Side-chain swaps in a nanobody against a glycerophosphodiester phosphodiesterase

The starting design was a nanobody (VHH) of 118 residues, and the predictions could not place it reliably anywhere on its target, a glycerophosphodiester phosphodiesterase from a Chloroflexota bacterium. Every structure and binding outcome described here was computed rather than measured.

The target sequence, possibly a single domain of the enzyme: MVSFYHPAIRKLREMEPRLQLGILEGARPLDPARMLREAGADVFSPHWGAMDRALVELVHSAGGAVGTWTVDDDTAVAWCKYCKPDSVFTNRPVEVGQALRS

The starting nanobody: QVKLEESGGGLVQAGGSLRLSCAASGSTDSIDAMGWFRQAPGKEREFVADIRLDSGRTYYADSVKGRFTIYRDNYKNTVYLQMNSLKPEDTAVYYCNALSFSLAIRYWGQGTQVTVSS

Predicted complex (target, then binder):
Amino acid sequence: MVSFYHPAIRKLREMEPRLQLGILEGARPLDPARMLREAGADVFSPHWGAMDRALVELVHSAGGAVGTWTVDDDTAVAWCKYCKPDSVFTNRPVEVGQALRS
Amino acid sequence: QVKLEESGGGLVQAGGSLRLSCAASGSTDSIDAMGWFRQAPGKEREFVADIRLDSGRTYYADSVKGRFTIYRDNYKNTVYLQMNSLKPEDTAVYYCNALSFSLAIRYWGQGTQVTVSS
């Protein structure tokens, strides 16, 4: 379960202690690890253009994972290879999956 | 469908060492990461360390870097946390956890107490 409305994720965590939850974010936050902890989320899901390698490292050092979106073109794929998120959301799973493995 | 069994907690003097173990059983092929969180009395649960099972990459909280080492066995079903140079501030219940992206779930162990006396 993922949402741009982070208060809903926090409420859902209070109800479901074991469910994997994610927060979506379109802008680069100053403190992504704090946002993750405050929501009680497992996954930080930035737009790929707002993702950088430091964001990924900060989320990992907080025990979270990064799933970035929407990875559909060569520029986004190259950026993911550099930043090394844990997963991608894509409309082109076969082509992007192959490109990420190359 | 994944069960996590922790062991290795106990009482240790400051400066001492302890090794925690966490064995995963059940549908373990779906686990992407395993690791440890801890919770001290009156504090929120905090990340300690984890390891990505496919790549072997490890991540640590700043408070434990250089003192704690996470590693896995050859079978990928068990992870260990070697805790060296223990401090009273490390006193907490340590929870094993496993993260599965494909099943969209995080699994938790029951926790094991670590107490570091001065």

Residues are numbered sequentially along each chain, not by an antibody scheme. Each variant was made from the working design, the best one up to that point, and compared with it.

The first variant was Y59H/F101Y/R106L, and its predicted effect on binding was negative. In the binder's CDR2 loop, Tyr59 became a smaller histidine, while in CDR3, Phe101 gained a hydroxyl and Arg106 lost its charge to leucine. Neither design had a dependable placement, so no contact could explain the drop. The starting nanobody remained the working design.

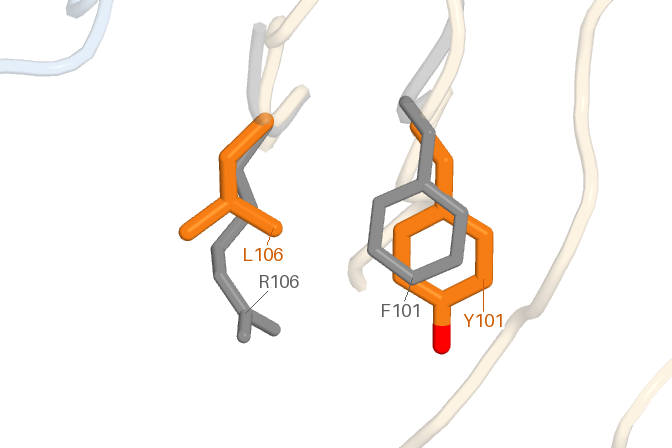
R106L and F101Y are shown with the old binder overlaid on the new pose, old side chains gray and new ones orange; target residues, blue in close-ups, are too distant to appear here. Each close-up shows one of several predicted models, with close polar atoms joined by dashes; some don't hold up in repeat predictions, and the text doesn't count them.

The R52L variant probably bound the target worse, according to the prediction. It replaced a long, positive side chain in CDR2 with a shorter hydrophobic one. The binder's position stayed uncertain, and the variant was dropped.

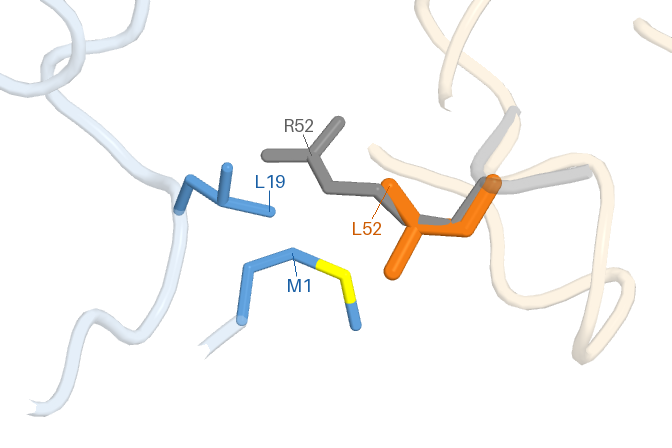
R52L is shown with target Met1 and Leu19, the old binder overlaid on the new pose.

Predicted affinity for A104F was compromised. An aromatic ring on this small CDR3 residue offered more surface to bury, but no definite interface emerged, and Ala104 stayed.

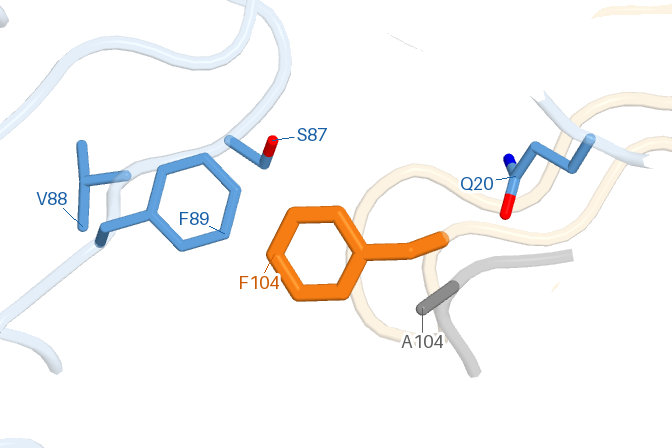
A104F is shown with target Gln20, Ser87, Val88 and Phe89, the old binder overlaid on the new pose.

When R52P/R57S/F101Y was applied, modelled binding went down. The swaps removed two positive charges from CDR2, restricted its backbone with a proline, and added a hydroxyl in CDR3. With no reliable complex to inspect, the loss could not be assigned to any one of them, and none was kept.

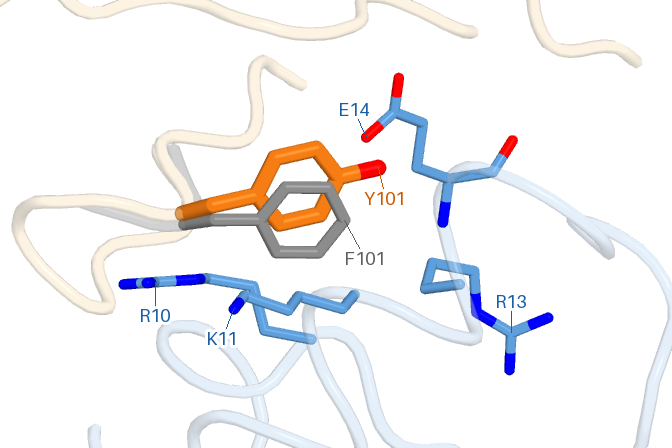
F101Y is shown with target Arg10, Lys11, Arg13 and Glu14, the old binder overlaid on the new pose.

Next came A104P, and computed affinity worsened. Proline stiffens a loop and removes a backbone hydrogen-bond donor, though the unsettled placement left it unclear whether either mattered in CDR3. The swap was discarded.

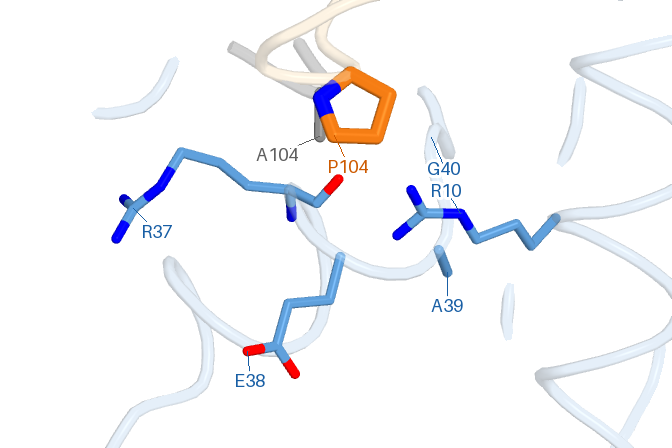
A104P is shown with target Arg10 and Arg37 through Gly40, the old binder overlaid on the new pose.

The predicted effect of Y59R on binding was negative. It exchanged an aromatic ring in CDR2 for a flexible, positive side chain, without giving the binder a clear site. Tyr59 was retained.

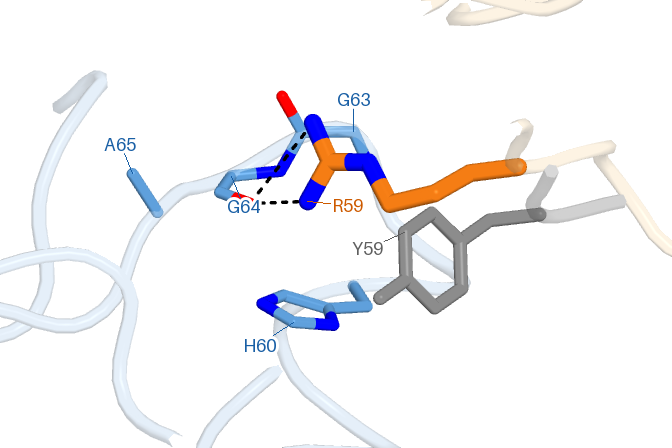
Y59R is shown with target His60, Gly63, Gly64 and Ala65.

The S100Q/F101S/I105Y variant was expected to bind worse. It redistributed bulk along CDR3, lengthening residue 100, removing the ring at 101 and adding one at 105. No trustworthy contacts accounted for the result, and the working design did not change.

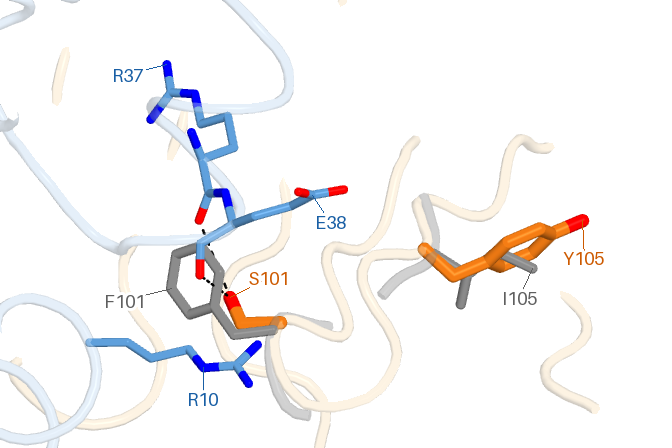
F101S and I105Y are shown with target Arg10, Arg37 and Glu38, the old binder overlaid on the new pose.

For R57Y/L99M/A104S, modelled affinity was compromised. CDR2 traded a charge for a ring, and CDR3 received a more flexible hydrophobic residue and a small polar one. How the binder sat remained unresolved, and all three swaps were set aside.

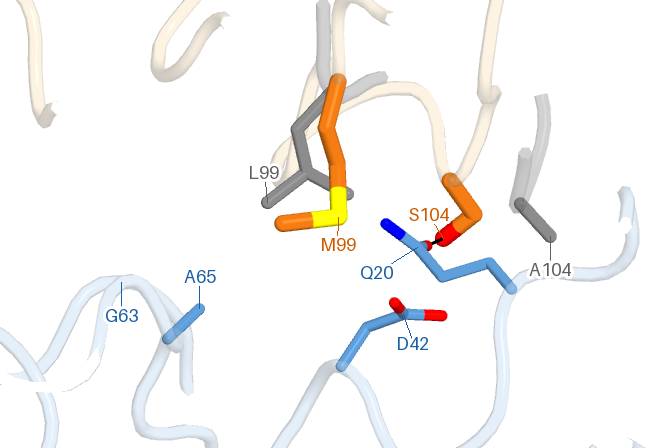
L99M and A104S are shown with target Gln20, Asp42, Gly63 and Ala65.

With A104I applied, predicted binding went down, and alanine again stayed. A branched aliphatic side chain had now fallen short at this position, as had phenylalanine and proline, each in a binder with no settled place on the target.

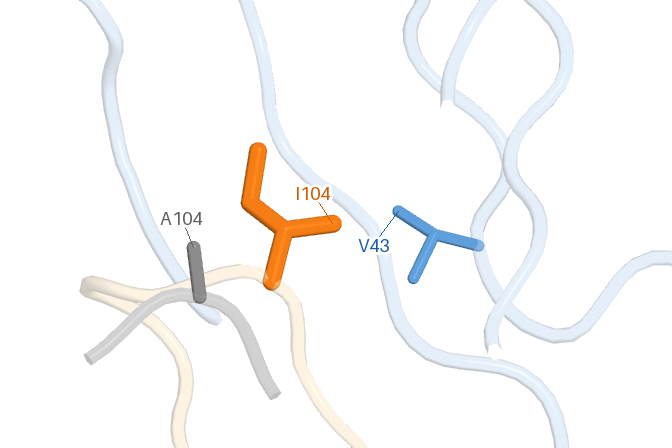
A104I is shown with target Val43, the old binder overlaid on the new pose.

L99G followed, and predicted affinity worsened. Glycine removed a hydrophobic side chain and may have loosened CDR3, although there was no reliable interface against which to check that idea. Leu99 was kept.

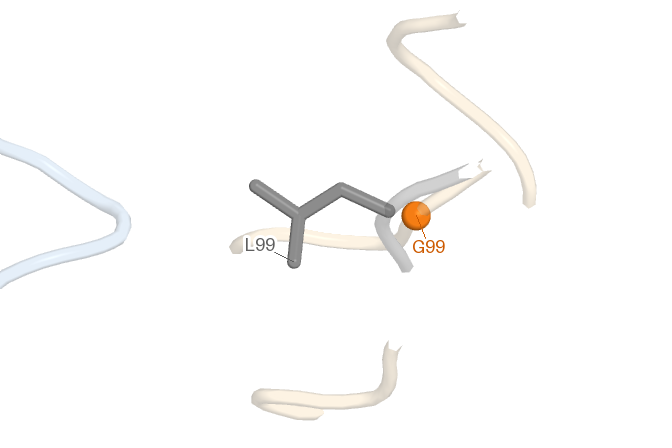
L99G is shown with the old binder overlaid on the new pose and no target residue near enough to draw.

The computed effect of R57Q/F101K/R106Y on binding was negative. Two arginines became neutral residues, and a lysine replaced the ring of Phe101. The placement was still too doubtful to offer an explanation, and the starting nanobody continued as the working design.

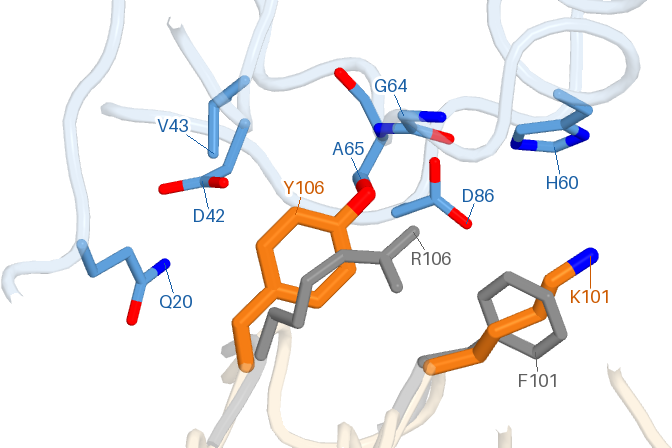
R106Y and F101K are shown with target residues including Gln20, Asp42, His60 and Asp86, the old binder overlaid on the new pose.

The D32N/D50M/R52L variant was predicted to bind far better, and it became the working design. The nanobody now took up a well-defined position. In its CDR2, Met50 lay against target His60 and Gly63, and Leu52 just grazed His60. Asn32, in CDR1, made no consistent contact with the target.

Burying an aspartate is costly because its charge must give up water, whereas methionine can mould itself to a histidine ring and the exposed backbone of a glycine. Removing three charges plausibly let this face of the binder lie against the target. No single swap could take the credit, however. R52L had been unfavorable alone, and the other two were never tried separately.

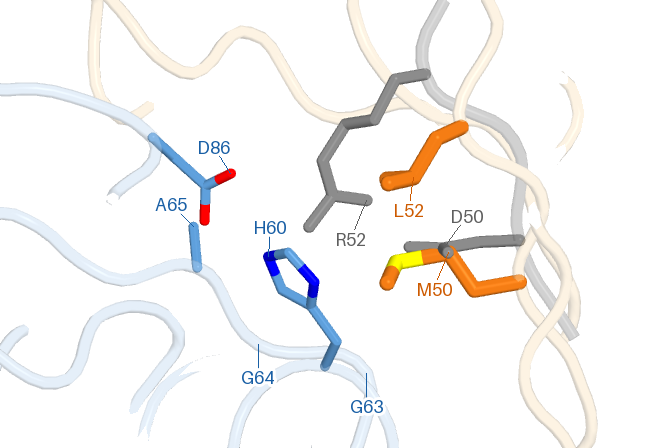
R52L and D50M are shown with target His60, Gly63, Gly64, Ala65 and Asp86.

Predicted affinity for Y59K was severely compromised. In the working design, the binder's Tyr59 hydrogen-bonded to Glu57 and His60 on a target helix and rested against both, as well as Ser61. With lysine, the defined placement was lost. A positive charge might have seemed a good partner for Glu57, but the helix apparently suited a flat ring with a hydroxyl at its tip. Tyr59 stayed.

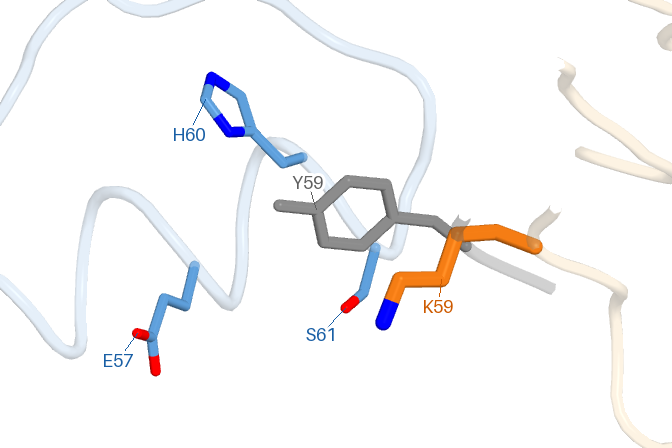
Y59K is shown with target Glu57, His60 and Ser61.

When R106K was applied, modelled binding went down sharply. The binder's Arg106 had formed a salt bridge with target Asp42 and a hydrogen bond to the backbone of target Gly63, while its own backbone bonded to target Gln20. Lysine preserved the charge, yet the binder could no longer be placed reliably. Arginine's longer reach and broad guanidinium group were probably needed to engage Asp42 and Gly63 together, and the swap was rejected.

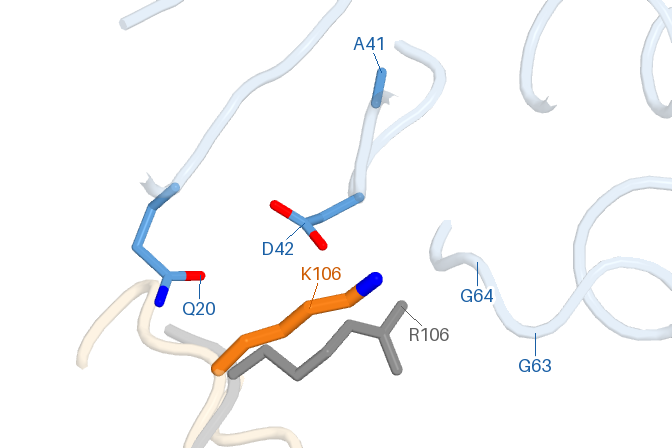
R106K is shown with target Gln20, Ala41, Asp42, Gly63 and Gly64, the variant overlaid on the earlier design's pose.

Next was A104V/I105D/R106N, and computed affinity worsened greatly. Beforehand, the binder's Ala104 had brushed target Gln20, Ile105 had nestled against it, and Arg106 had held its polar network. Afterward there was no dependable placement. Asparagine could not supply the salt bridge, and Asp105 brought a negative charge to a loop that had lain beside target Asp42. Either could have hurt, but the three swaps were not separated, and none was carried forward.

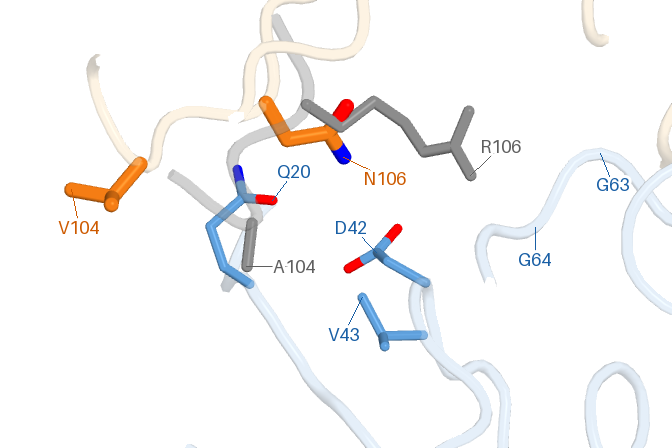
R106N and A104V are shown with target Gln20, Asp42, Val43, Gly63 and Gly64, the variant overlaid on the earlier design's pose.

The predicted effect of T28I on binding was positive. Neither threonine nor the more hydrophobic isoleucine made a lasting contact with the target from this CDR1 position, so the contacts did not explain the gain. T28I joined D32N/D50M/R52L in the working design.

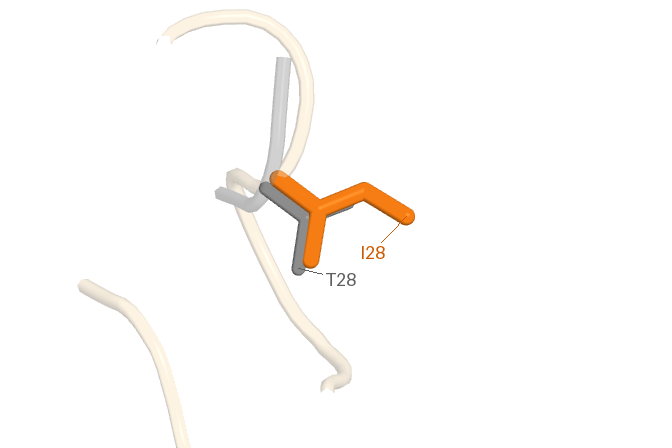
T28I is shown with no target residue near enough to draw.

The A104L variant probably bound better, by the prediction, and it too was carried forward. Where the binder's alanine had only skimmed target Gln20, leucine reached Val43 and Phe89, hydrophobic residues on the target's strands. Covering them was the likely source of the gain. Size and hydrophobicity had not been enough for A104F or A104I, but those were made before the binder had a defined position, and A104V came with two other swaps. The benefit may therefore have depended on leucine's shape, on an established interface, or on both.

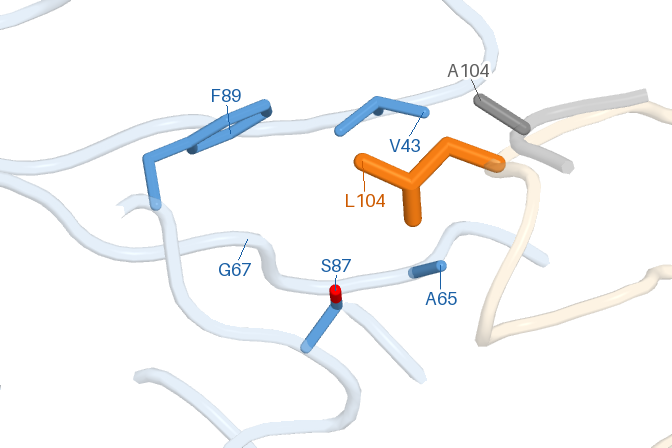
A104L is shown with target Val43, Ala65, Gly67, Ser87 and Phe89.

For F101V, predicted affinity was badly compromised. The binder's Phe101 had lain against target Ala65 and Asp86. The smaller valine kept Asp86 and picked up Ser87 but lost Ala65, and the changes spread. The binder's Leu104 left target Phe89, and its framework Arg45 lost a hydrogen bond to the backbone of target Pro17.

There were apparent compensations. The binder's Asn32 bonded to the backbone of target Asp86, its Leu52 and Arg106 pressed against target His60 and Asp42 respectively, and its Arg45 no longer sat near the like charge of target Arg13. These did not make up the loss, which suggested that the ring had helped seat the wider interface. Phe101 was retained.

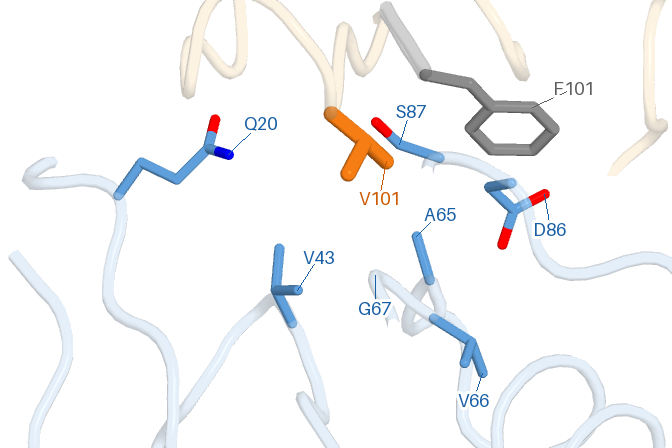
F101V is shown with target residues including Val43, Ala65, Asp86 and Ser87.

The best design overall carried T28I/D32N/D50M/R52L/A104L. It was predicted to bind far better than the start, with a confidently modelled interface.

Its sequence: QVKLEESGGGLVQAGGSLRLSCAASGSIDSINAMGWFRQAPGKEREFVAMILLDSGRTYYADSVKGRFTIYRDNYKNTVYLQMNSLKPEDTAVYYCNALSFSLLIRYWGQGTQVTVSS

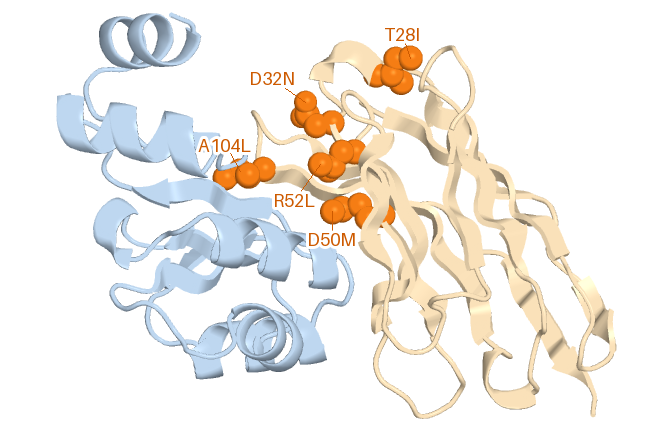
The whole final complex is shown with the target pale blue, the binder pale orange, and the side chains changed by T28I/D32N/D50M/R52L/A104L as orange spheres.

Along the target's helix and adjoining loop, from Glu57 to Gly63, the predictions favored a largely uncharged binder surface, with methionine at 50 against His60 and Gly63 and tyrosine at 59 for both packing and hydrogen bonds. Met50 was supported only as part of a set with Asn32 and Leu52. Nearby, the binder's Arg57 formed a salt bridge with target Glu57, and its framework Phe47 covered target Ser61, Ala62 and Gly63. Other framework residues also took part, though none was varied: Glu44 paired with target Arg10, Arg45 bonded to the backbone of target Pro17, and Trp108 and the backbone of Gly109 held target Arg18.

In CDR3, the predictions favored a phenylalanine ring at 101 over target Ala65 and Asp86, and a leucine at 104 to reach target Val43 and Phe89. They also favored keeping the nonpolar Ile105 against target Gln20, though it was never varied alone, and an arginine at 106 to link target Asp42 and Gly63. Isoleucine at 28 was preferred for no visible reason. The changes to avoid, on these predictions, were shrinking Phe101 to valine, rewriting 104 to 106 with an acid and no arginine, and putting lysine in place of Tyr59 or Arg106, where a charge complementary to the target was not enough.